Reshaping a nanobody against a cupin domain

The target is a cupin domain from Peptoniphilaceae: MKYSVKDTSAKAHNIYESDNQVVTHLNLKAGESIPSHNSDMSVVVVIYEGEIIFTEENKDYTIKAGDIITLKPNLSHSLKALEDSKLMVIKSDLK

The starting binder is a 125-residue nanobody: EVQLVESGGGLVQPGGSLRLSCAASGVTSGDYRMGWFRQAPGKGREFVATHDITVFSSRTNYADSVKGRFTISRDNAGNSVYLQMNSLRAEDTAVYYCLFIDYDPPGTNNAILYWGQGTQVTVSS

The two are predicted to dock like this:
């Protein structure tokens, strides 16, 4: 089944949900951030437009189009947009 | 190895102006970004502005809180950036850090981030 990003100005919206997986689209303006938090699911972040600083615990990474970040459950992380950015956040309950 | 020297911080009255400078040395990359973050006491680092420094891009980006008041610029050589801060307010008080992102560092496929040591800006009431 195909799911697509709809025309949205929303900062965040889910484009797919199941019992064990959520795919969220993020639309961040330059300077916007997602404050530090954690998830009990495994996380993959796929950026396809712009650039963000991703912070995991004490380490900073830059990611831009073509990059991904993977997170094990329960690691704290935050995002800060350096420019207008669009990304997918895939959360999965993996056993 | 990239080294960053910030200058231009100081004490200023509300409504005043300051100009910050950041000079980068040891730059071997033709593909990098420079910019400014700031950190007020008890807070995390906050984005202020960036300037792309590439042959094909001259984009600037600003945090909403500084748009219209702050201007980021660079010299023609591209190794220095400046932050002109006008109409300063008490909430602009912070240590301002220069950021350099090297997108093509030797020996790795990952970008390297360099942070300056910071310059204090104090807007006194």
């Amino acid at each position: 089944m195909k799911y697509s990003v709809k025309d949205t100005s929303a900062k965040a919206h889910n484009i797919y949900e199941s019992d064990n997986q959520v795919v969220t689209h993020l639309n961040l303006k330059a300077g916007e951030s997602i404050p530090s938090h954690n998830s009990d699911m495994s996380v993959v972040v796929v950026i396809y437009e712009g650039e963000i600083i991703f912070t995991e615990e004490n380490k900073d990474y830059t990611i831009k189009a073509g990059d991904i970040i993977t997170l094990k459950p329960n690691l704290s992380h935050s995002l800060k947009a350096l420019e207008d950015s669009k990304l997918m956040v895939i959360k999965s309950d993996l056993k | 190895e990239v080294q960053l020297v910030e200058s231009g911080g100081g004490l200023v009255q509300p409504g005043g102006s300051l100009r910050l400078s950041c000079a980068a040395s040891g730059v071997t990359s033709g593909d990098y970004r420079m910019g400014w973050f700031r950190q007020a006491p008890g807070k995390g680092r906050e984005f202020v502005a960036t300037h792309d420094i590439t042959v094909f891009s001259s984009r600037t980006n600003y945090a909403d809180s500084v748009k219209g008041r702050f201007t980021i610029s660079r010299d023609n050589a591209g190794n220095s950036v400046y932050l002109q801060m006008n109409s300063l307010r008490a909430e602009d008080t912070a240590v301002y850090y220069c950021l350099f992102i090297d997108y093509d560092p030797p020996g790795t496929n990952n970008a390297i981030l360099y942070w300056g040591q910071g310059t204090q800006v104090t807007v006194s009431s």

The site comprises target Gly31, Ile53, Asp60, Tyr61, Thr62, Lys80 and Ala81 in strands, and Lys29, Ala30, Glu51, Leu82 and Glu83 in loops. All structures and outcomes here are model predictions, and experiments might show something different.

Each round mutates the parent, meaning the best nanobody so far. Numbering runs sequentially along each chain. The first parent has no reliably predicted position on the target, so its residues have no known contacts.

Round 1. What happens with R59L in the CDR2 loop, plus Y103L and L113V in CDR3?

Result: The variant scores below the parent. Its placement is also uncertain, so contacts cannot explain why.

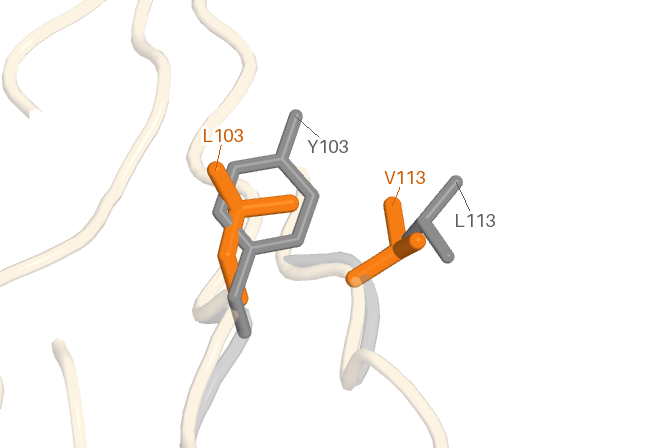
L113V and Y103L, with the old binder overlaid on the new pose and no target residue within range; close-ups show old side chains gray, new ones orange and target residues blue. Each close-up shows one of several predicted models, with close polar atoms joined by dashes; the description keeps to bonds found in a majority of the models.

Round 2. How does N110E, which adds a negative charge to CDR3, fare?

Result: The ranking is essentially unchanged, and the parent stays. Glu110 makes no consistent contact with the target.

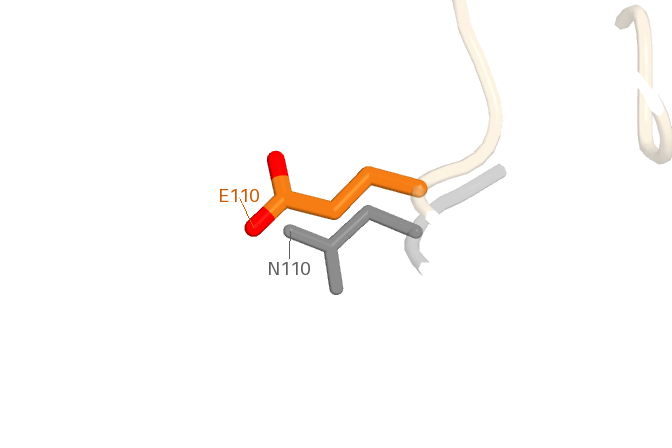
N110E, with no target residue near enough to draw.

Round 3. What follows from T50I in CDR2, with L99F and Y103Q in CDR3?

Result: This is a poorer predicted binder, again without a dependable pose to interpret.

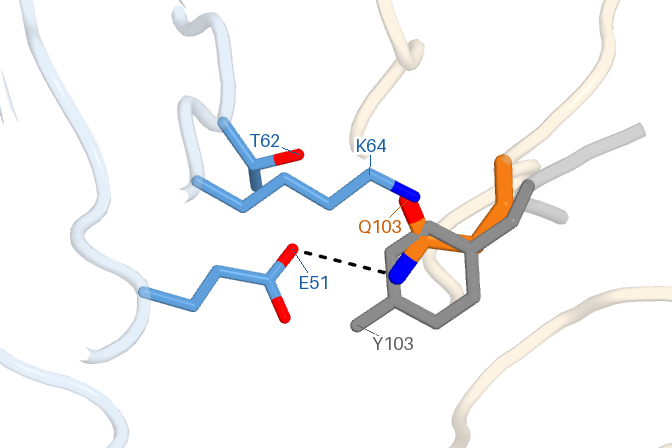
Y103Q with target Glu51, Thr62 and Lys64.

Round 4. How do R59H, Y103D and L113E, which make the loops more acidic, compare?

Result: They rank lower. Charge repulsion is conceivable, but the binding position remains unresolved.

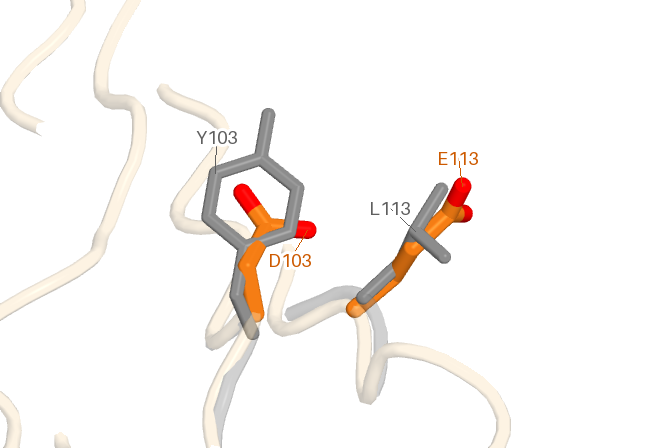
Y103D and L113E, with the old binder overlaid on the new pose and no target residue nearby.

Round 5. What about T54N in CDR2, with P105F and L113V in CDR3?

Result: The trio scores below the parent, and the model offers no trustworthy contacts to account for it.

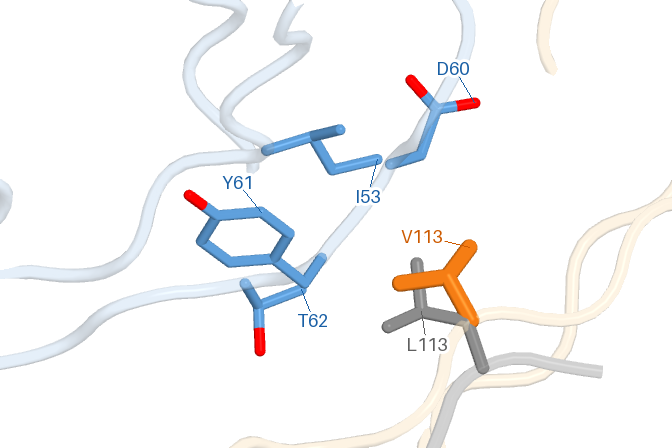
L113V with target Ile53, Asp60, Tyr61 and Thr62.

Round 6. What happens when T50K adds a positive charge to CDR2 and R59Q removes one?

Result: The design ranks lower and still does not settle on a site.

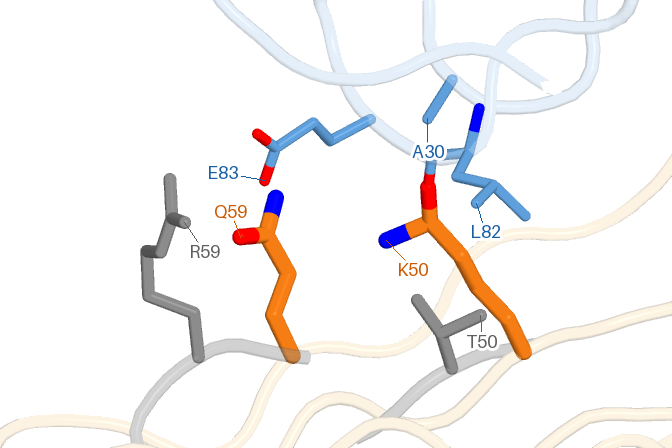
T50K and R59Q with target Ala30, Leu82 and Glu83.

Round 7. How does D52K, a charge reversal in CDR2, fare alongside A111P in CDR3?

Result: This is a far better predicted binder and becomes the parent. A defined pose appears, with Lys52 forming salt bridges to target Glu51 and Glu83, and Pro111 resting against target Thr62. Lysine probably suits an acidic patch that would repel aspartate, and proline may stiffen CDR3, though neither mutation is tested alone.

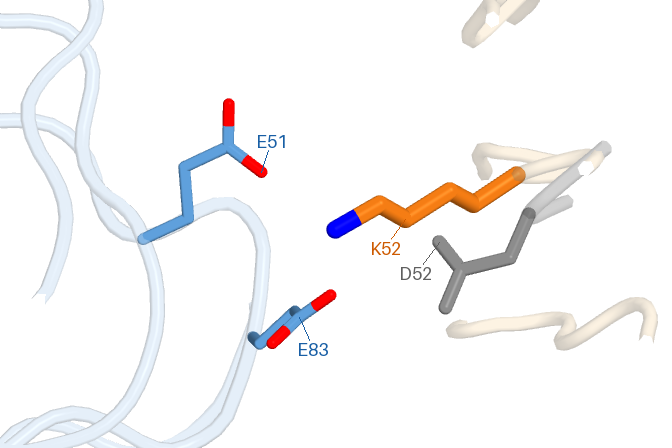
D52K with target Glu51 and Glu83.

Round 8. What does N110E do in this parent, where Asn110 has no regular target partner?

Result: It scores about level and is not kept. Glu110 finds no partner either, and binder Asn61 loses its contact with target Glu83 at no evident cost.

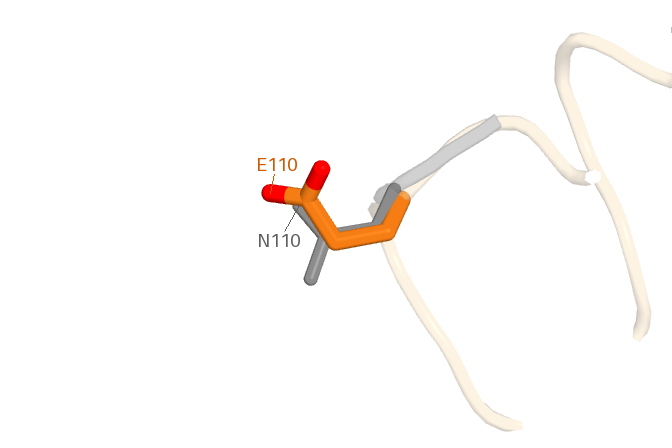
N110E, with no target residue in drawing range.

Round 9. Binder Gly30 in CDR1 and Asn110 lack lasting target contacts, while Leu113 lies against target Ile53, Tyr61 and Thr62. What comes of G30R, N110E and L113I?

Result: The variant ranks higher, and all three mutations are carried forward. Arg30 and Glu110 remain unengaged, while Ile113 meets target Asp60, Tyr61 and Thr62. Binder Leu99 gains contact with target Ile53, while binder Phe47 and Asn61 leave target Ala30 and Glu83, respectively. Branched isoleucine may fit the strand surface better, but its contribution is not isolated.

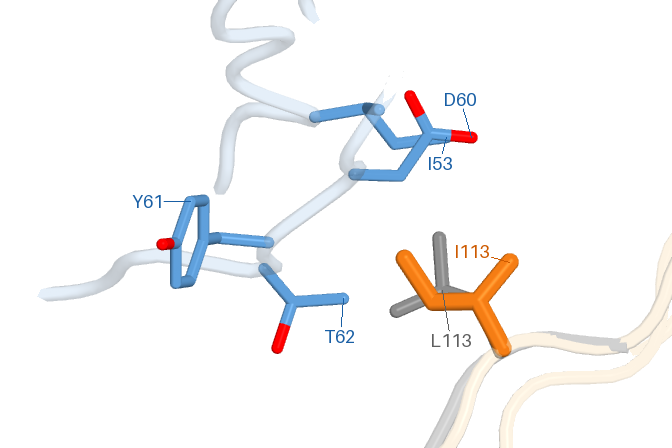
L113I with target Ile53, Asp60, Tyr61 and Thr62.

Round 10. Binder Glu110 has no stable partner, and Ile113 covers target Asp60, Tyr61 and Thr62. What happens when E110D and I113A shorten both?

Result: The design scores far below the parent. Asp110 is still unpaired, Ala113 only grazes target Asp60, and binder Trp115 loses target Ile53. Since position 110 has seemed tolerant, lost hydrophobic bulk at 113 is the likelier cause.

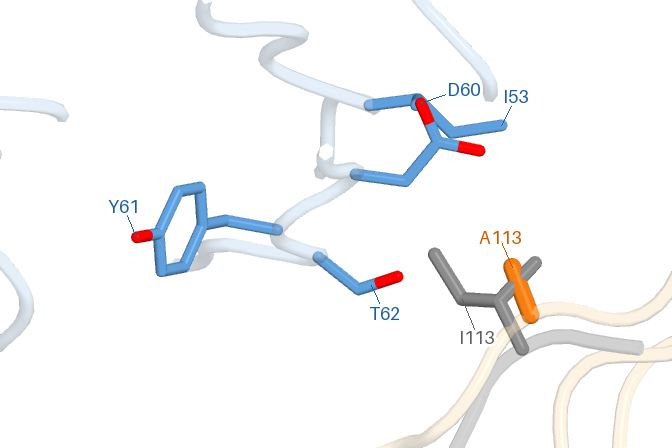
I113A with target Ile53, Asp60, Tyr61 and Thr62.

Round 11. Binder Leu99 touches target Ile53, and Tyr103 both lies against and hydrogen-bonds to target Glu51. How do L99G and Y103H fare?

Result: They give a much poorer predicted binder. His103 keeps the hydrogen bond but not the packing, and Gly99 no longer reaches the target. Binder Phe37 loses target Lys80, although binder Asn61 regains target Glu83. The smaller side chains probably leave gaps that one hydrogen bond cannot offset.

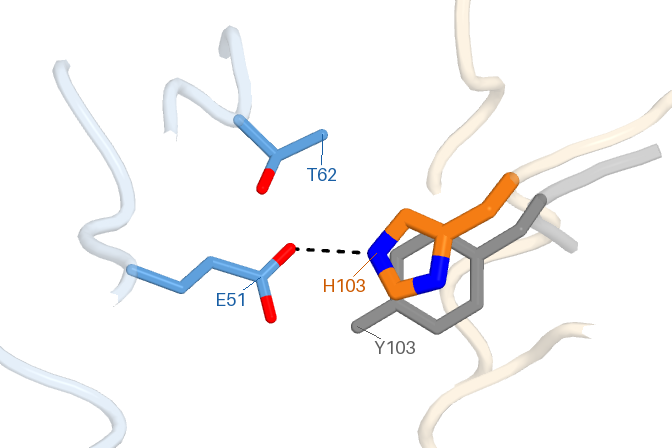
Y103H with target Glu51 and Thr62.

Round 12. Binder Tyr103 engages target Glu51, while Pro111 now just brushes target Thr62. What is the effect of Y103V with P111D?

Result: The pair ranks lower. Val103 gives up target Glu51 and only skims target Lys64. Asp111 forms a salt bridge with that lysine and both packs against and hydrogen-bonds to target Thr62, but sits near the like-charged Glu51. Binder Lys52 also loses its bridge to target Glu83. The repulsion and lost contacts seem to outweigh the new bonds.

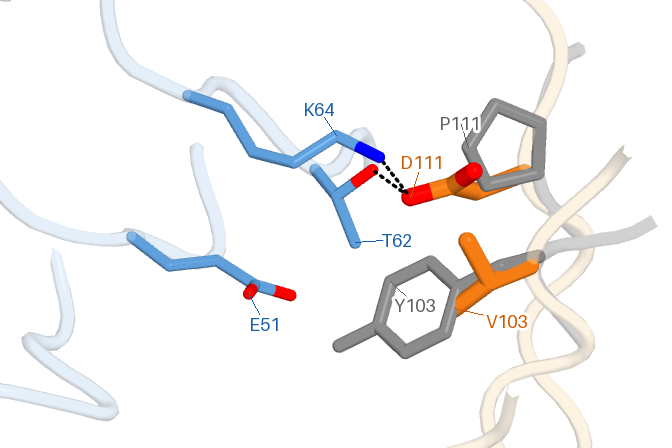
P111D and Y103V with target Glu51, Thr62 and Lys64.

Round 13. Binder Phe56 in CDR2 has no persistent contact with the target. What does F56D do?

Result: It scores above the parent and is kept. Asp56 has no target partner either, so contacts do not explain the gain. Replacing a possibly exposed aromatic ring with a polar group may suit the loop.

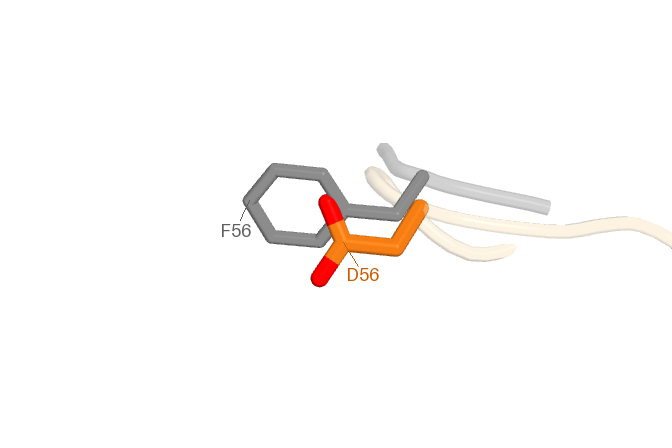
F56D, with no target residue close enough to show.

Round 14. Binder Arg33 in CDR1 forms salt bridges with target Glu51 and Glu83 and lies against target Leu82 and Glu83. Leu99 meets target Ile53, and Tyr103 bonds to target Glu51. What follows from R33Y, L99K and Y103E?

Result: The variant ranks far lower, and its pose becomes unreliable. Removing a positive charge, putting lysine at a hydrophobic contact and bringing glutamate toward an acid could each contribute.

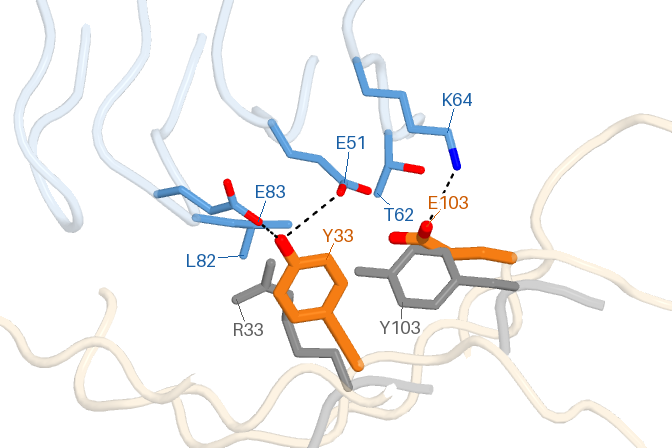
R33Y and Y103E with target Glu51, Thr62, Lys64, Leu82 and Glu83.

Round 15. Binder Ile112 in CDR3 does not regularly touch the target. How does I112V compare?

Result: The two are roughly tied, so the parent stays. Val112 also stays clear of the target, and a new contact between binder Phe37 and target Ile53 brings no apparent benefit.

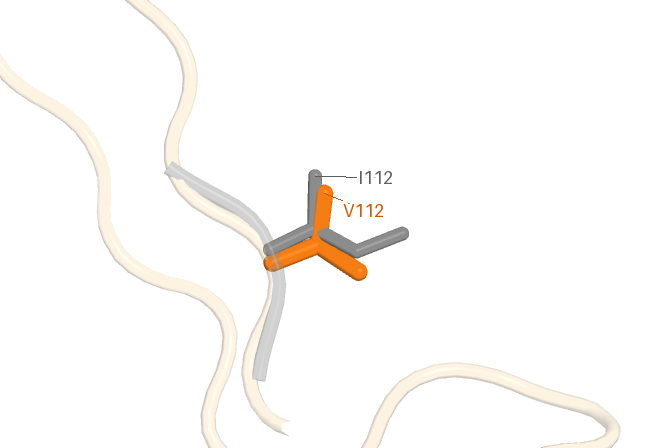
I112V, with no target residue near enough to appear.

Round 16. Binder Arg33 bridges target Glu51 and Glu83 and touches target Leu82, while Arg59 also pairs with Glu83. What happens with R33Y and R59W?

Result: This is a far poorer predicted binder. Tyr33 lies against target Leu82 and Trp59 against target Glu83, but both positions lose their salt bridges. Binder Phe37 and Phe47 also leave target Leu82, and Phe37 leaves target Lys80. Aromatic packing apparently cannot replace the paired charges here.

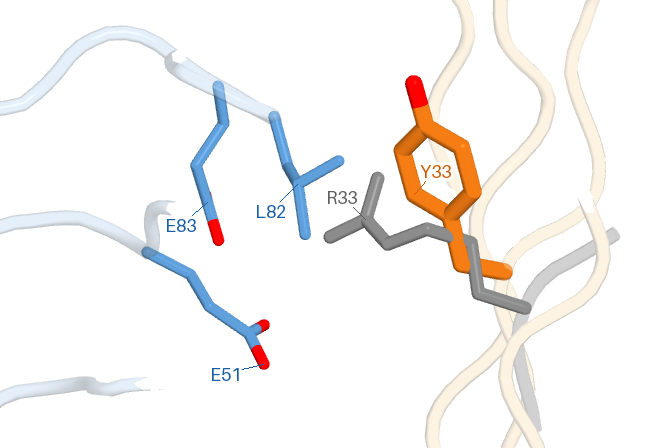
R33Y with target Glu51, Leu82 and Glu83.

Round 17. Binder Val55 in CDR2 has no consistent target partner. What does V55T do?

Result: The ranking hardly moves, and the mutation is not kept. Thr55 is similar in size and likewise makes no lasting contact.

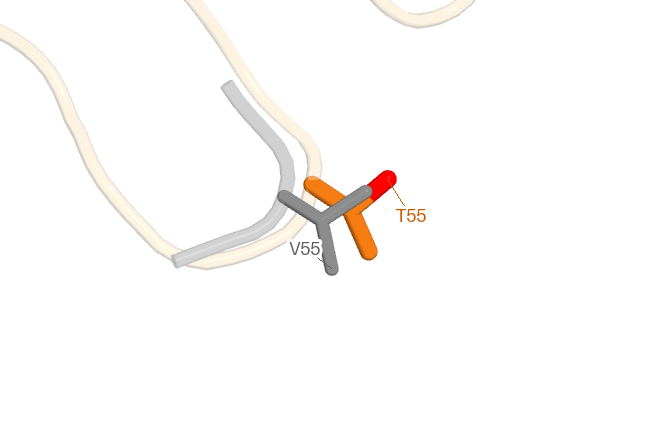
V55T, with no target residue within drawing distance.

The best design comes from round 13 and carries G30R, D52K, F56D, N110E, A111P and L113I. It ranks far higher than the start, with a moderately confident predicted interface.

Its sequence is: EVQLVESGGGLVQPGGSLRLSCAASGVTSRDYRMGWFRQAPGKGREFVATHKITVDSSRTNYADSVKGRFTISRDNAGNSVYLQMNSLRAEDTAVYYCLFIDYDPPGTNEPIIYWGQGTQVTVSS

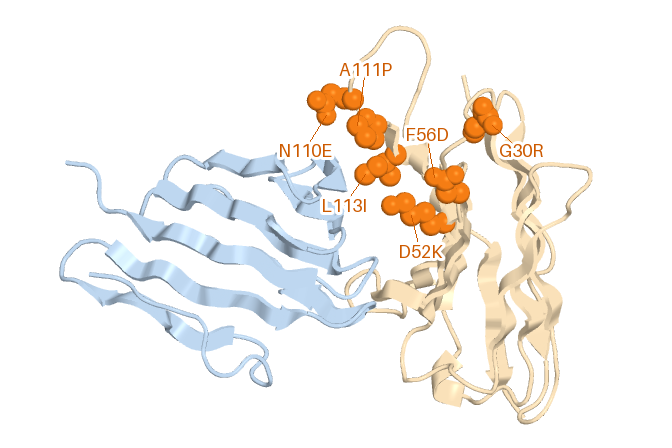
The final complex, with the target pale blue, the binder pale orange and side chains that differ from the start as orange spheres.

The predictions favor positive side chains facing target Glu51 and Glu83. Binder Arg33 and Lys52 pair with both, Arg59 pairs with Glu83, and Tyr103 adds a ring and a hydrogen bond at Glu51.

They also favor substantial hydrophobic side chains along the target's strands. Binder Ile113 spans target Ile53, Asp60, Tyr61 and Thr62. Binder Leu99 and framework Trp115 join it at Ile53, Trp115 hydrogen-bonds to Asp60, and binder Ile101 meets Thr62. Framework Phe37 and Phe47 cover target Leu82 and reach target Lys80 and Gly31, respectively. Outside the interface, aspartate is preferred to phenylalanine at binder position 56, while the single mutations tried at 55, 110 and 112 matter little.

The predictions argue against placing acids near target Glu51, trading the interface arginines for aromatics, or shrinking binder positions 99, 103 and 113, although each of these cautions rests on mutations made in combination.